Minibinder mutations against small ribosomal subunit protein uS9

Target, small ribosomal subunit protein uS9: MATQAVQVFGKKKNATAVARCVQGKGLIKVNGVPLKLYAPEILRAKLYEPILLLGTDKFAEVDIRLKVSGGGHVSQVYAVRQAIAKAIVAYYAKYVDEHSKNTLKTALIQFDRTLLVADPRRCEPKKFGGKGARSRFQKSYR

Starting minibinder: ESELERFIERNYNEYKNFLEYLAEDDDDDSEEELEAVIAIMLRIFRFLLRKFLGEGADDDRIDRLVARMRRRLIRVIRQ

Predicted structure:
């Protein structure tokens, strides 16, 4: 009870990110490096989505430390992105209140549901006449 | 109205500070990242603005506000 901590994980294809979120001062590190320095610059923008969407004030009182392994750079970025979103939601559910947690969760899902829900597209290569099973799946209910 | 103005300015200041943080120790080859971040910021700003204004939100008004925010943020990375 004295230590306010949650641990969650995010996944994309073969990449897995484990996040430990504790009470703190707004630190976010991935594999020991600050978020600003992690991954290629273009991919880093994706990591900022949960922070900018919910507001930096939501992250100002926590420290999130992530370890990511497996997959390629893009998959690792998406795994970390998901883990950050899950961590702040789990922290608020456990240590703040359910209403605040639901507000954060709803905002994340409405903006981009892959922030909280795994994207299964890893399993669908494009060698079948260019049709994407995911986009075709939404159109073919039959 | 004064609530909307405060909402817009609060978001602008947050985005500006974040862009300045990203740019402090970068060289000029980070312009593509900053533009990508601005695109994400504008997508988020549009989303939040619709929620702030509610179901009666006028798309033309939202478009004008987002366009103004874009111009302001582009000036931040150009300075």
């Amino acid at each position: 009870m004295a230590t306010q901590a949650v641990q969650v994980f995010g996944k994309k294809k073969n990449a897995t990110a484990v996040a430990r979120c504790v009470q703190g001062k707004g630190l976010i590190k991935v594999n020991g490096v600050p978020l600003k320095l992690y991954a290629p610059e273009i991919l880093r923008a994706k990591l900022y989505e949960p922070i900018l969407l919910l507001g930096t004030d939501k992250f100002a009182e926590v420290d999130i430390r992530l370890k990511v392994s497996g997959g390629g750079h893009v998959s690792q970025v998406y795994a970390v992105r998901q883990a950050i979103a899950k961590a702040i939601v789990a922290y608020y559910a456990k240590y703040v209140d359910e209403h605040s947690k639901n507000t954060l969760k709803t905002a994340l899902i409405q903006f981009d549901r892959t922030l909280l829900v795994a994207d299964p597209r890893r399993c669908e290569p494009k060698k079948f006449g260019g049709k994407g099973a995911r986009s075709r799946f939404q159109k073919s209910y039959r | 109205e004064s609530e909307l103005e405060r909402f817009i300015e609060r978001n602008y200041n947050e985005y500006k500070n974040f862009l300045e943080y990203l740019a402090e120790d970068d060289d000029d080859d980070s312009e593509e990242e900053l533009e990508a971040v601005i695109a994400i910021m504008l997508r988020i700003f549009r989303f939040l603005l619709r929620k702030f204004l509610g179901e009666g939100a006028d798309d033309d008004r939202i478009d004008r506000l987002v366009a103004r925010m874009r111009r302001r943020l582009i000036r931040v990375i150009r300075q």

All structures and outcomes here were computed rather than measured, and real binding may differ.

Trial 1. With A36→R and I40→V in helix 2, the binder was predicted to bind far more tightly than the starting design. Binder A36 had only grazed target A45, whereas the longer arginine lay against target I42. V40 kept the isoleucine's contacts with target A45 and E49 using a smaller side chain. The gain could not be assigned to either mutation alone, and both were carried forward as the working design.

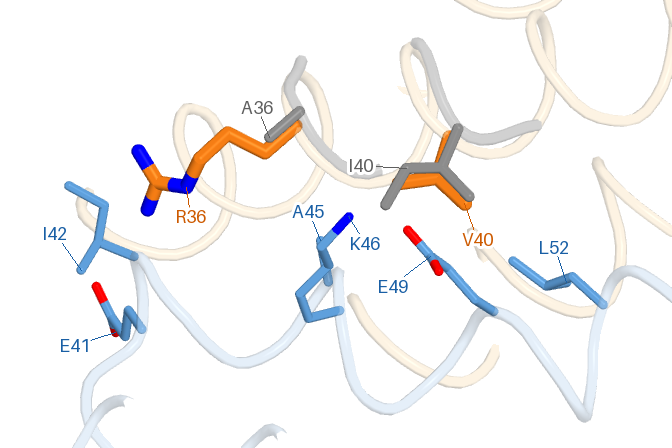
A36→R and I40→V near target E41, I42, A45 and E49, with old side chains in gray, new ones in orange and target residues in blue. In every panel, a dashed line is a polar contact in that particular model; the description keeps to bonds found in a majority of the models.

Trial 2. The modeled complex suggested that Y21→Q, in helix 1, loosened binding relative to the working design. The tyrosine had rested against target K36 and made a backbone hydrogen bond to it, while glutamine found no lasting contact. Target K36 instead gained a backbone hydrogen bond with binder L22 and a salt bridge with binder D29, which apparently did not compensate. Y21 was retained.

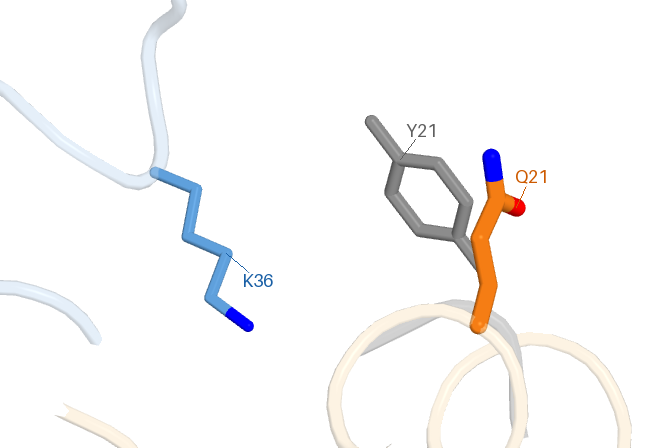
Binder Y21→Q beside target K36.

Trial 3. F47→I, in helix 2, was predicted to be highly unfavorable for binding. The phenyl ring had spanned target L53, Q110 and F111, but isoleucine reached only F111, and binder V37 also lost contact with target A45. The shorter, branched side chain probably covered this largely nonpolar patch poorly. F47 stayed.

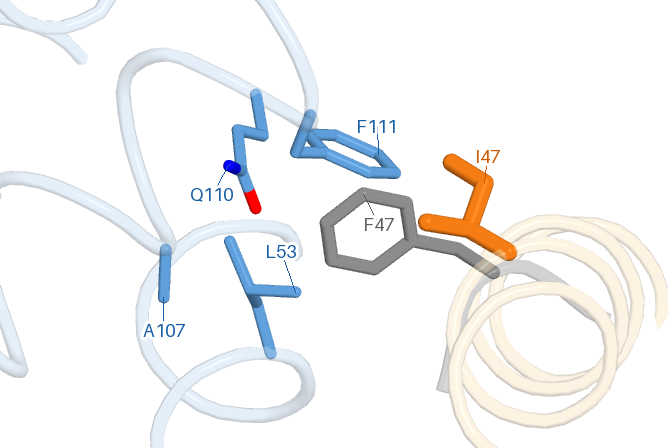
Binder F47→I among target L53, A107, Q110 and F111.

Trial 4. All told, the D29→V variant was expected to bind more strongly. The aspartate, in a binder loop, had sat near the similarly negative target E41. Valine made no persistent target contact, so the benefit plausibly came from relieving charge repulsion. V29 joined the working design.

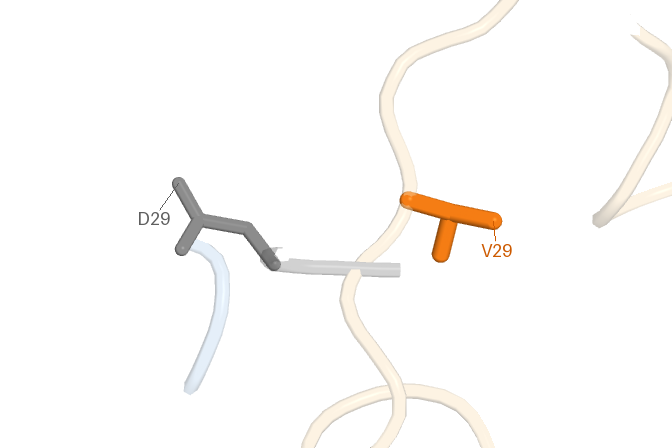
D29→V, with the old binder overlaid on the new pose and no target residue near enough to draw.

Trial 5. In predicted binding, the variant with R36→A in helix 2 and D60→G in helix 3 was essentially unchanged. In the working design, binder R36 now touched target E41 and I42 and formed a salt bridge with E41; alanine merely brushed target A45. Binder position 60 had no stable contact either way. This hinted that V40 mattered more than R36 in trial 1, though the accompanying glycine left that uncertain. Neither mutation was kept.

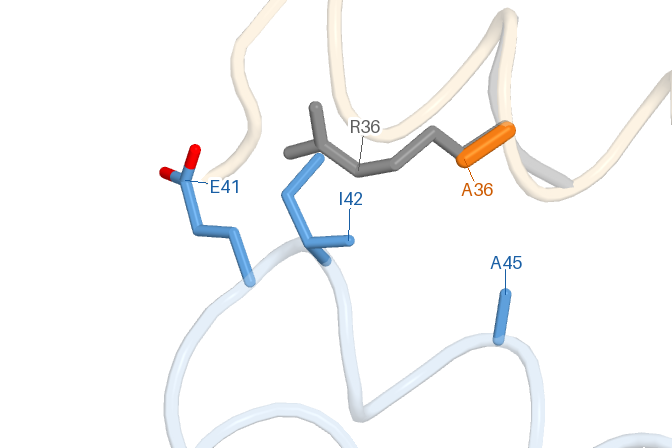
Binder R36→A near target E41, I42 and A45.

Trial 6. With E5→R, computed binding stayed about where it was. Neither side chain at this early helix 1 position engaged the target, which probably explains why reversing the charge mattered so little. The working design kept E5.

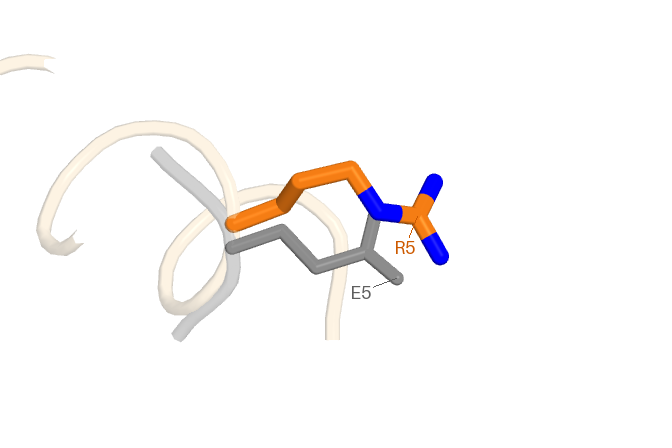
Binder E5→R, with no target residue close enough to show.

Trial 7. With R36→L in place, the binder was predicted to bind much as before. Leucine preserved the contact with target I42 but gave up both the packing and the salt bridge with target E41. As in trial 5, a positive charge here appeared dispensable. The mutation was not carried forward.

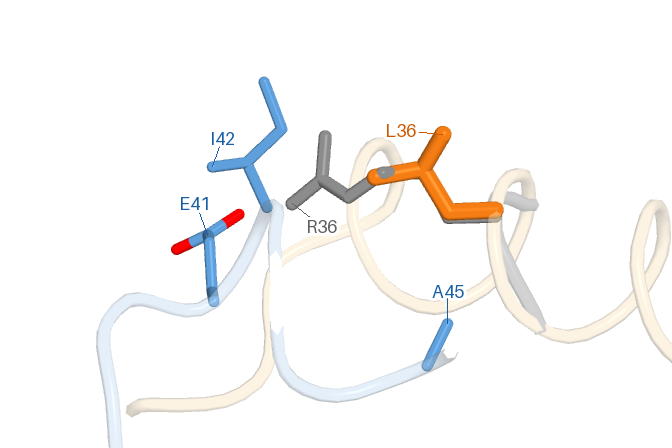
Binder R36→L alongside target E41, I42 and A45.

Trial 8. The modeled complex indicated that R36→D greatly loosened binding. Aspartate only skimmed target I42 and A45, and the salt bridge was gone. Since alanine and leucine had been tolerated without that bridge, the likelier cause was a negative charge placed near acidic target E41 and nonpolar I42. R36 was retained.

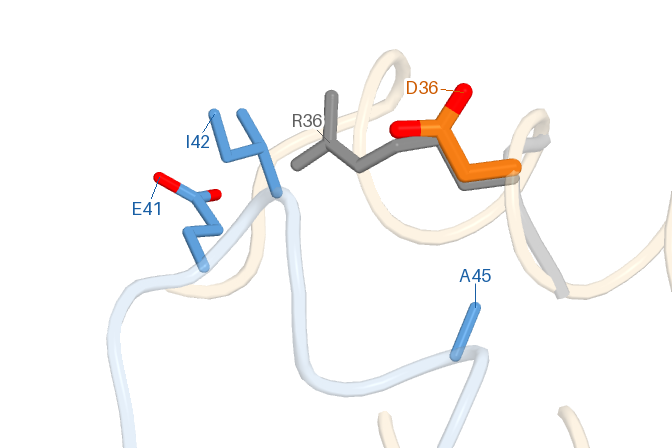
Binder R36→D facing target E41, I42 and A45.

Trial 9. Together, I44→F and K51→T in helix 2 were computed to be very unfavorable for binding. Binder I44 had nestled among target L52, L53 and F111, and binder K51 had hydrogen-bonded to target Q110. The variant could not be placed reliably on the target, so its contacts were unknown. Crowding by the ring, loss of the hydrogen bond or both may have been responsible. Both mutations were dropped.

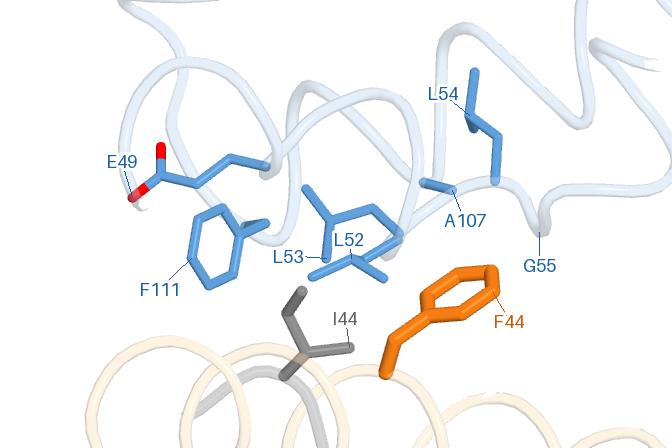
Binder I44→F with surrounding target residues, including L52, L53 and F111.

Trial 10. Overall, the E33→L variant was predicted to bind about as strongly as the working design. This helix 2 glutamate had formed a salt bridge with target R44 while lying near the negative target E41. Leucine still touched E41 but shed both the attraction and the repulsion, which may have roughly canceled. Binder L22 also lost contact with target K36. E33 stayed.

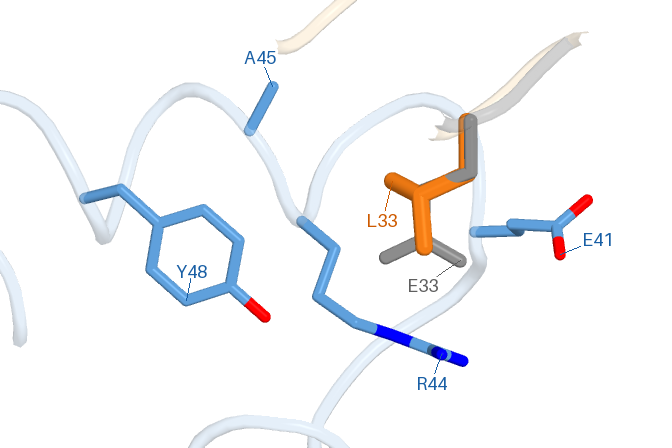
Binder E33→L near target E41, R44, A45 and Y48.

Trial 11. In modeled binding, the variant with L22→R in helix 1 and F47→Y in helix 2 was severely impaired. Binder L22 had lain against target K36 and Y48. Arginine still touched K36 and hydrogen-bonded to its backbone and to Y48, but brought positive charge near target R44. Binder Y47 kept the phenylalanine's contacts and added a hydrogen bond to target Q110. Elsewhere, binder Y21 lost its hold on target K36, and binder R43 its salt bridge with target D112. The repulsion and these losses may have outweighed the new bonds, but neither mutation could be singled out. Neither was kept.

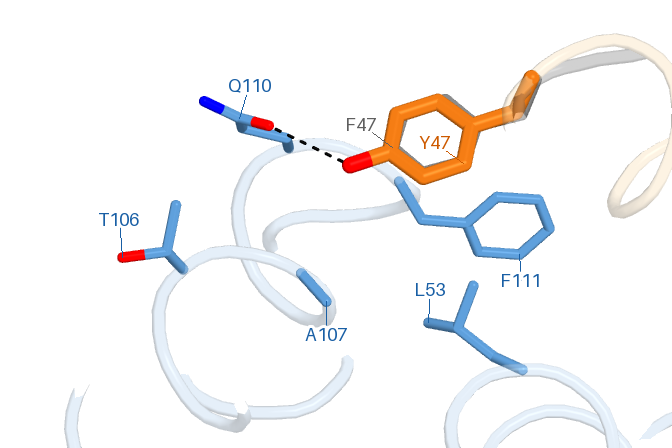
Binder F47→Y among target L53, T106, A107, Q110 and F111.

Trial 12. With F47→S, predicted binding went down. Serine touched target F111 but no longer L53 or Q110. Binder E14 gained contact with target G55, while binder Y21 lost its backbone hydrogen bond to target K36 and binder R43 its bridge to target D112. Reduced coverage of the patch again seemed costly, although the contacts did not explain why serine did less harm than isoleucine. F47 remained.

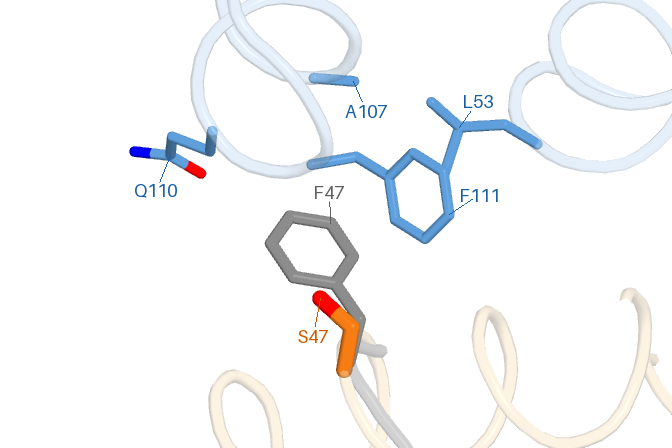
Binder F47→S opposite target L53, A107, Q110 and F111.

Trial 13. Once Y21→H was introduced, the binder was expected to bind roughly as before. Histidine made only glancing contact with target K36, without the backbone hydrogen bond, and binder V37 lost contact with target A45. Set beside glutamine in trial 2, this suggested that an aromatic ring might matter more here than that hydrogen bond. The working design kept Y21.

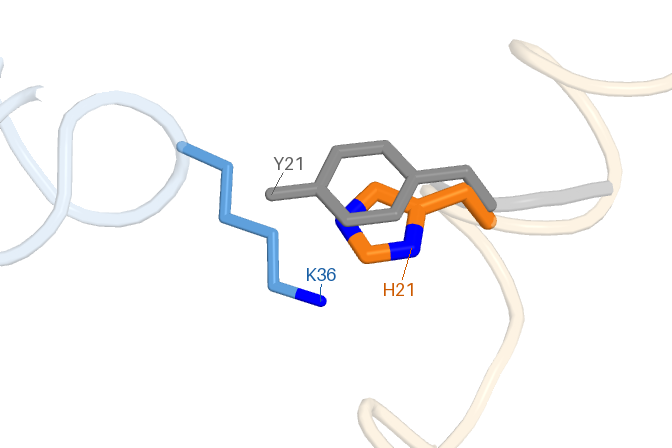
Binder Y21→H next to target K36.

Trial 14. The modeled complex suggested that R43→K, in helix 2, made little difference to binding. Lysine stayed against target F111 and near the positive target K46, but lacked the arginine's salt bridges with target E49 and D112. Those bridges seemed to add little, as is common for charge pairs that compete with water. The mutation was set aside.

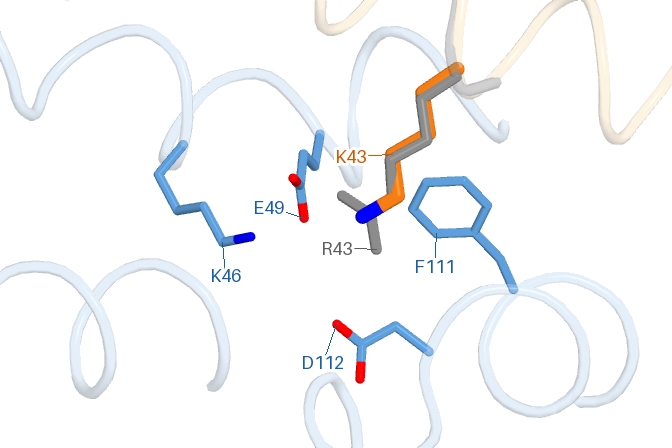
Binder R43→K near target K46, E49, F111 and D112.

Trial 15. The combination of D27→Y in the loop and E33→W in helix 2 was predicted to be strongly unfavorable for binding. Binder D27 had lightly touched target K36 and L37, whereas tyrosine made no lasting contact. Tryptophan lay against target E41, R44 and Y48 and hydrogen-bonded to the E41 backbone, but forfeited the R44 salt bridge. Leucine had lost that bridge harmlessly, so tryptophan's bulk or the loop mutation was a likelier cause; the contacts did not settle which. Both were discarded.

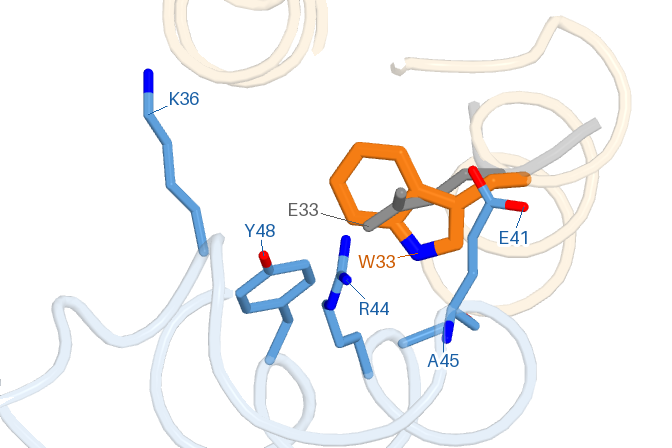
Binder E33→W with target K36, E41, R44, A45 and Y48.

Trial 16. On balance, the variant with F7→M in helix 1 and D25→G in the loop was computed to bind much like the working design. Binder position 7 had no regular target contact before or after. D25 had none either, and glycine only grazed target K36. The interface was hardly altered, and neither mutation was taken up.

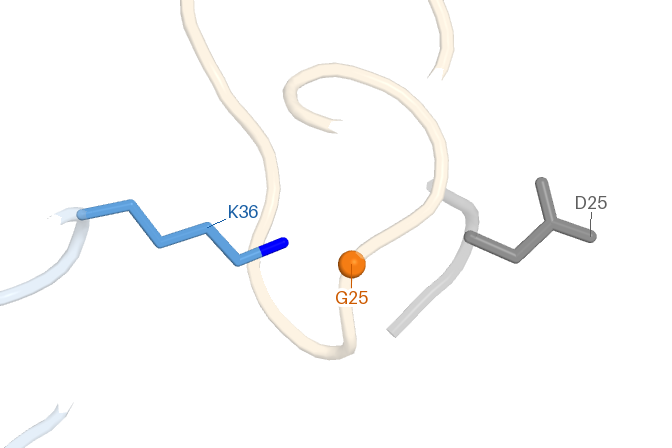
D25→G near target K36, with the old binder overlaid on the new pose.

Trial 17. In predicted binding, the S2→P variant was improved. Neither residue held any contact with the target, so the contacts did not explain the gain. Proline is often well accommodated at the beginning of a helix and may have steadied the start of helix 1, though this was conjecture. P2 entered the working design.

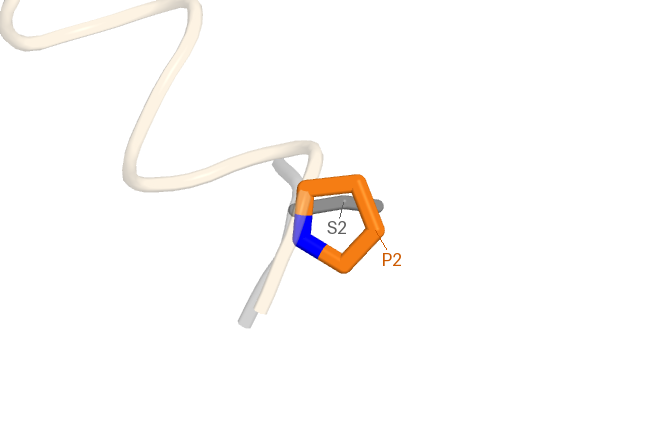
Binder S2→P, with no target residue within drawing range.

Trial 18. With E14→L in helix 1 and I44→K in helix 2, expected binding fell sharply. Binder E14 had hydrogen-bonded to the side chain and backbone of target T56, despite the nearby negative D57, and binder I44 had occupied the patch of target L52, L53 and F111. No dependable arrangement of the new complex emerged. Leucine's side chain cannot make those hydrogen bonds, and burying lysine among nonpolar residues is costly, so either could have contributed. Both were rejected.

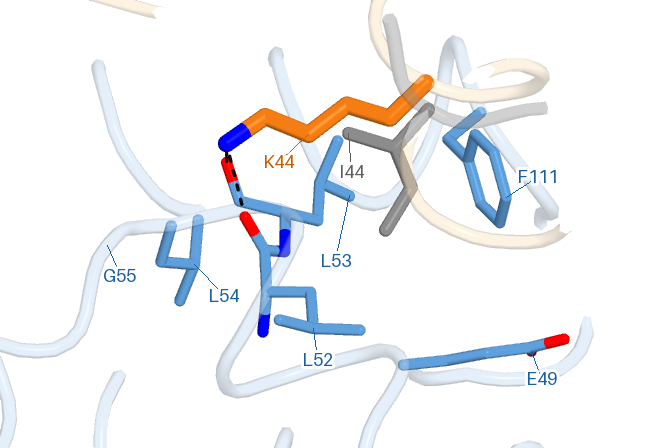
Binder I44→K with nearby target residues, including E49, L52, L53 and F111.

Trial 19. With M41→E in helix 2, the binder was predicted to bind more loosely. The new glutamate touched target L52, just as methionine had. The loss therefore probably reflected chemistry, since a carboxylate pressed against leucine gives up water without gaining a polar partner. M41 was retained.

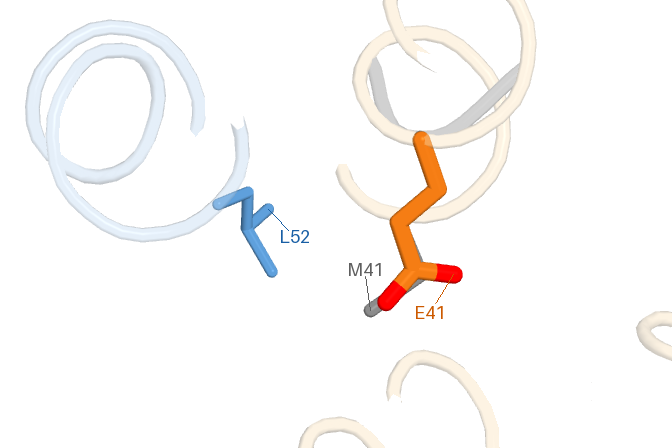
Binder M41→E against target L52.

The best design overall was the working design from trial 17, which carried S2→P, D29→V, A36→R and I40→V. Its interface was modeled with confidence, and it was predicted to bind far better than the starting design.

Final minibinder: EPELERFIERNYNEYKNFLEYLAEDDDDVSEEELERVIAVMLRIFRFLLRKFLGEGADDDRIDRLVARMRRRLIRVIRQ

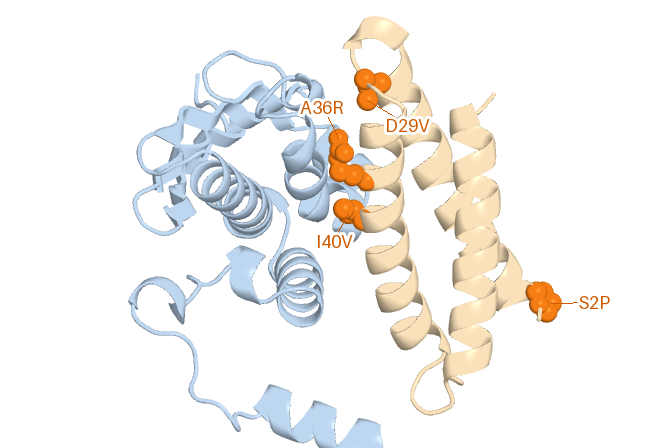
The whole final complex, with the target in pale blue, the binder in pale orange and side chains that differ from the start as orange spheres.

Against this target, the predictions favored a nonpolar face on binder helix 2. V37 and V40 met the region of target A45, Y48 and E49, while M41, I44 and F47 covered target L52, L53 and F111. The clearest preferences were for phenylalanine over isoleucine or serine at binder position 47, and for methionine over glutamate at 41. Isoleucine looked safest at 44, although phenylalanine and lysine were tried there only alongside other mutations.

On helix 1, the favored design used E14 to hydrogen-bond with target T56, nonpolar F18 and L22 against target Y48, and an aromatic ring at position 21 beside target K36. Binder K51, on helix 2, added a hydrogen bond to target Q110. Of these binder positions, only 21 was varied alone, and it tolerated histidine but not glutamine.

Near target E41, the predictions favored avoiding aspartate at binder positions 29 and 36, with valine preferred at 29 and either arginine or a nonpolar residue acceptable at 36. The salt bridges of binder E33, R36 and R43 were each dispensable, and extra hydrogen bonds did not rescue the variants carrying R22 with Y47 or Y27 with W33. Overall, the predictions rewarded covering the nonpolar patch and keeping unpartnered negative charge away from both that patch and target E41.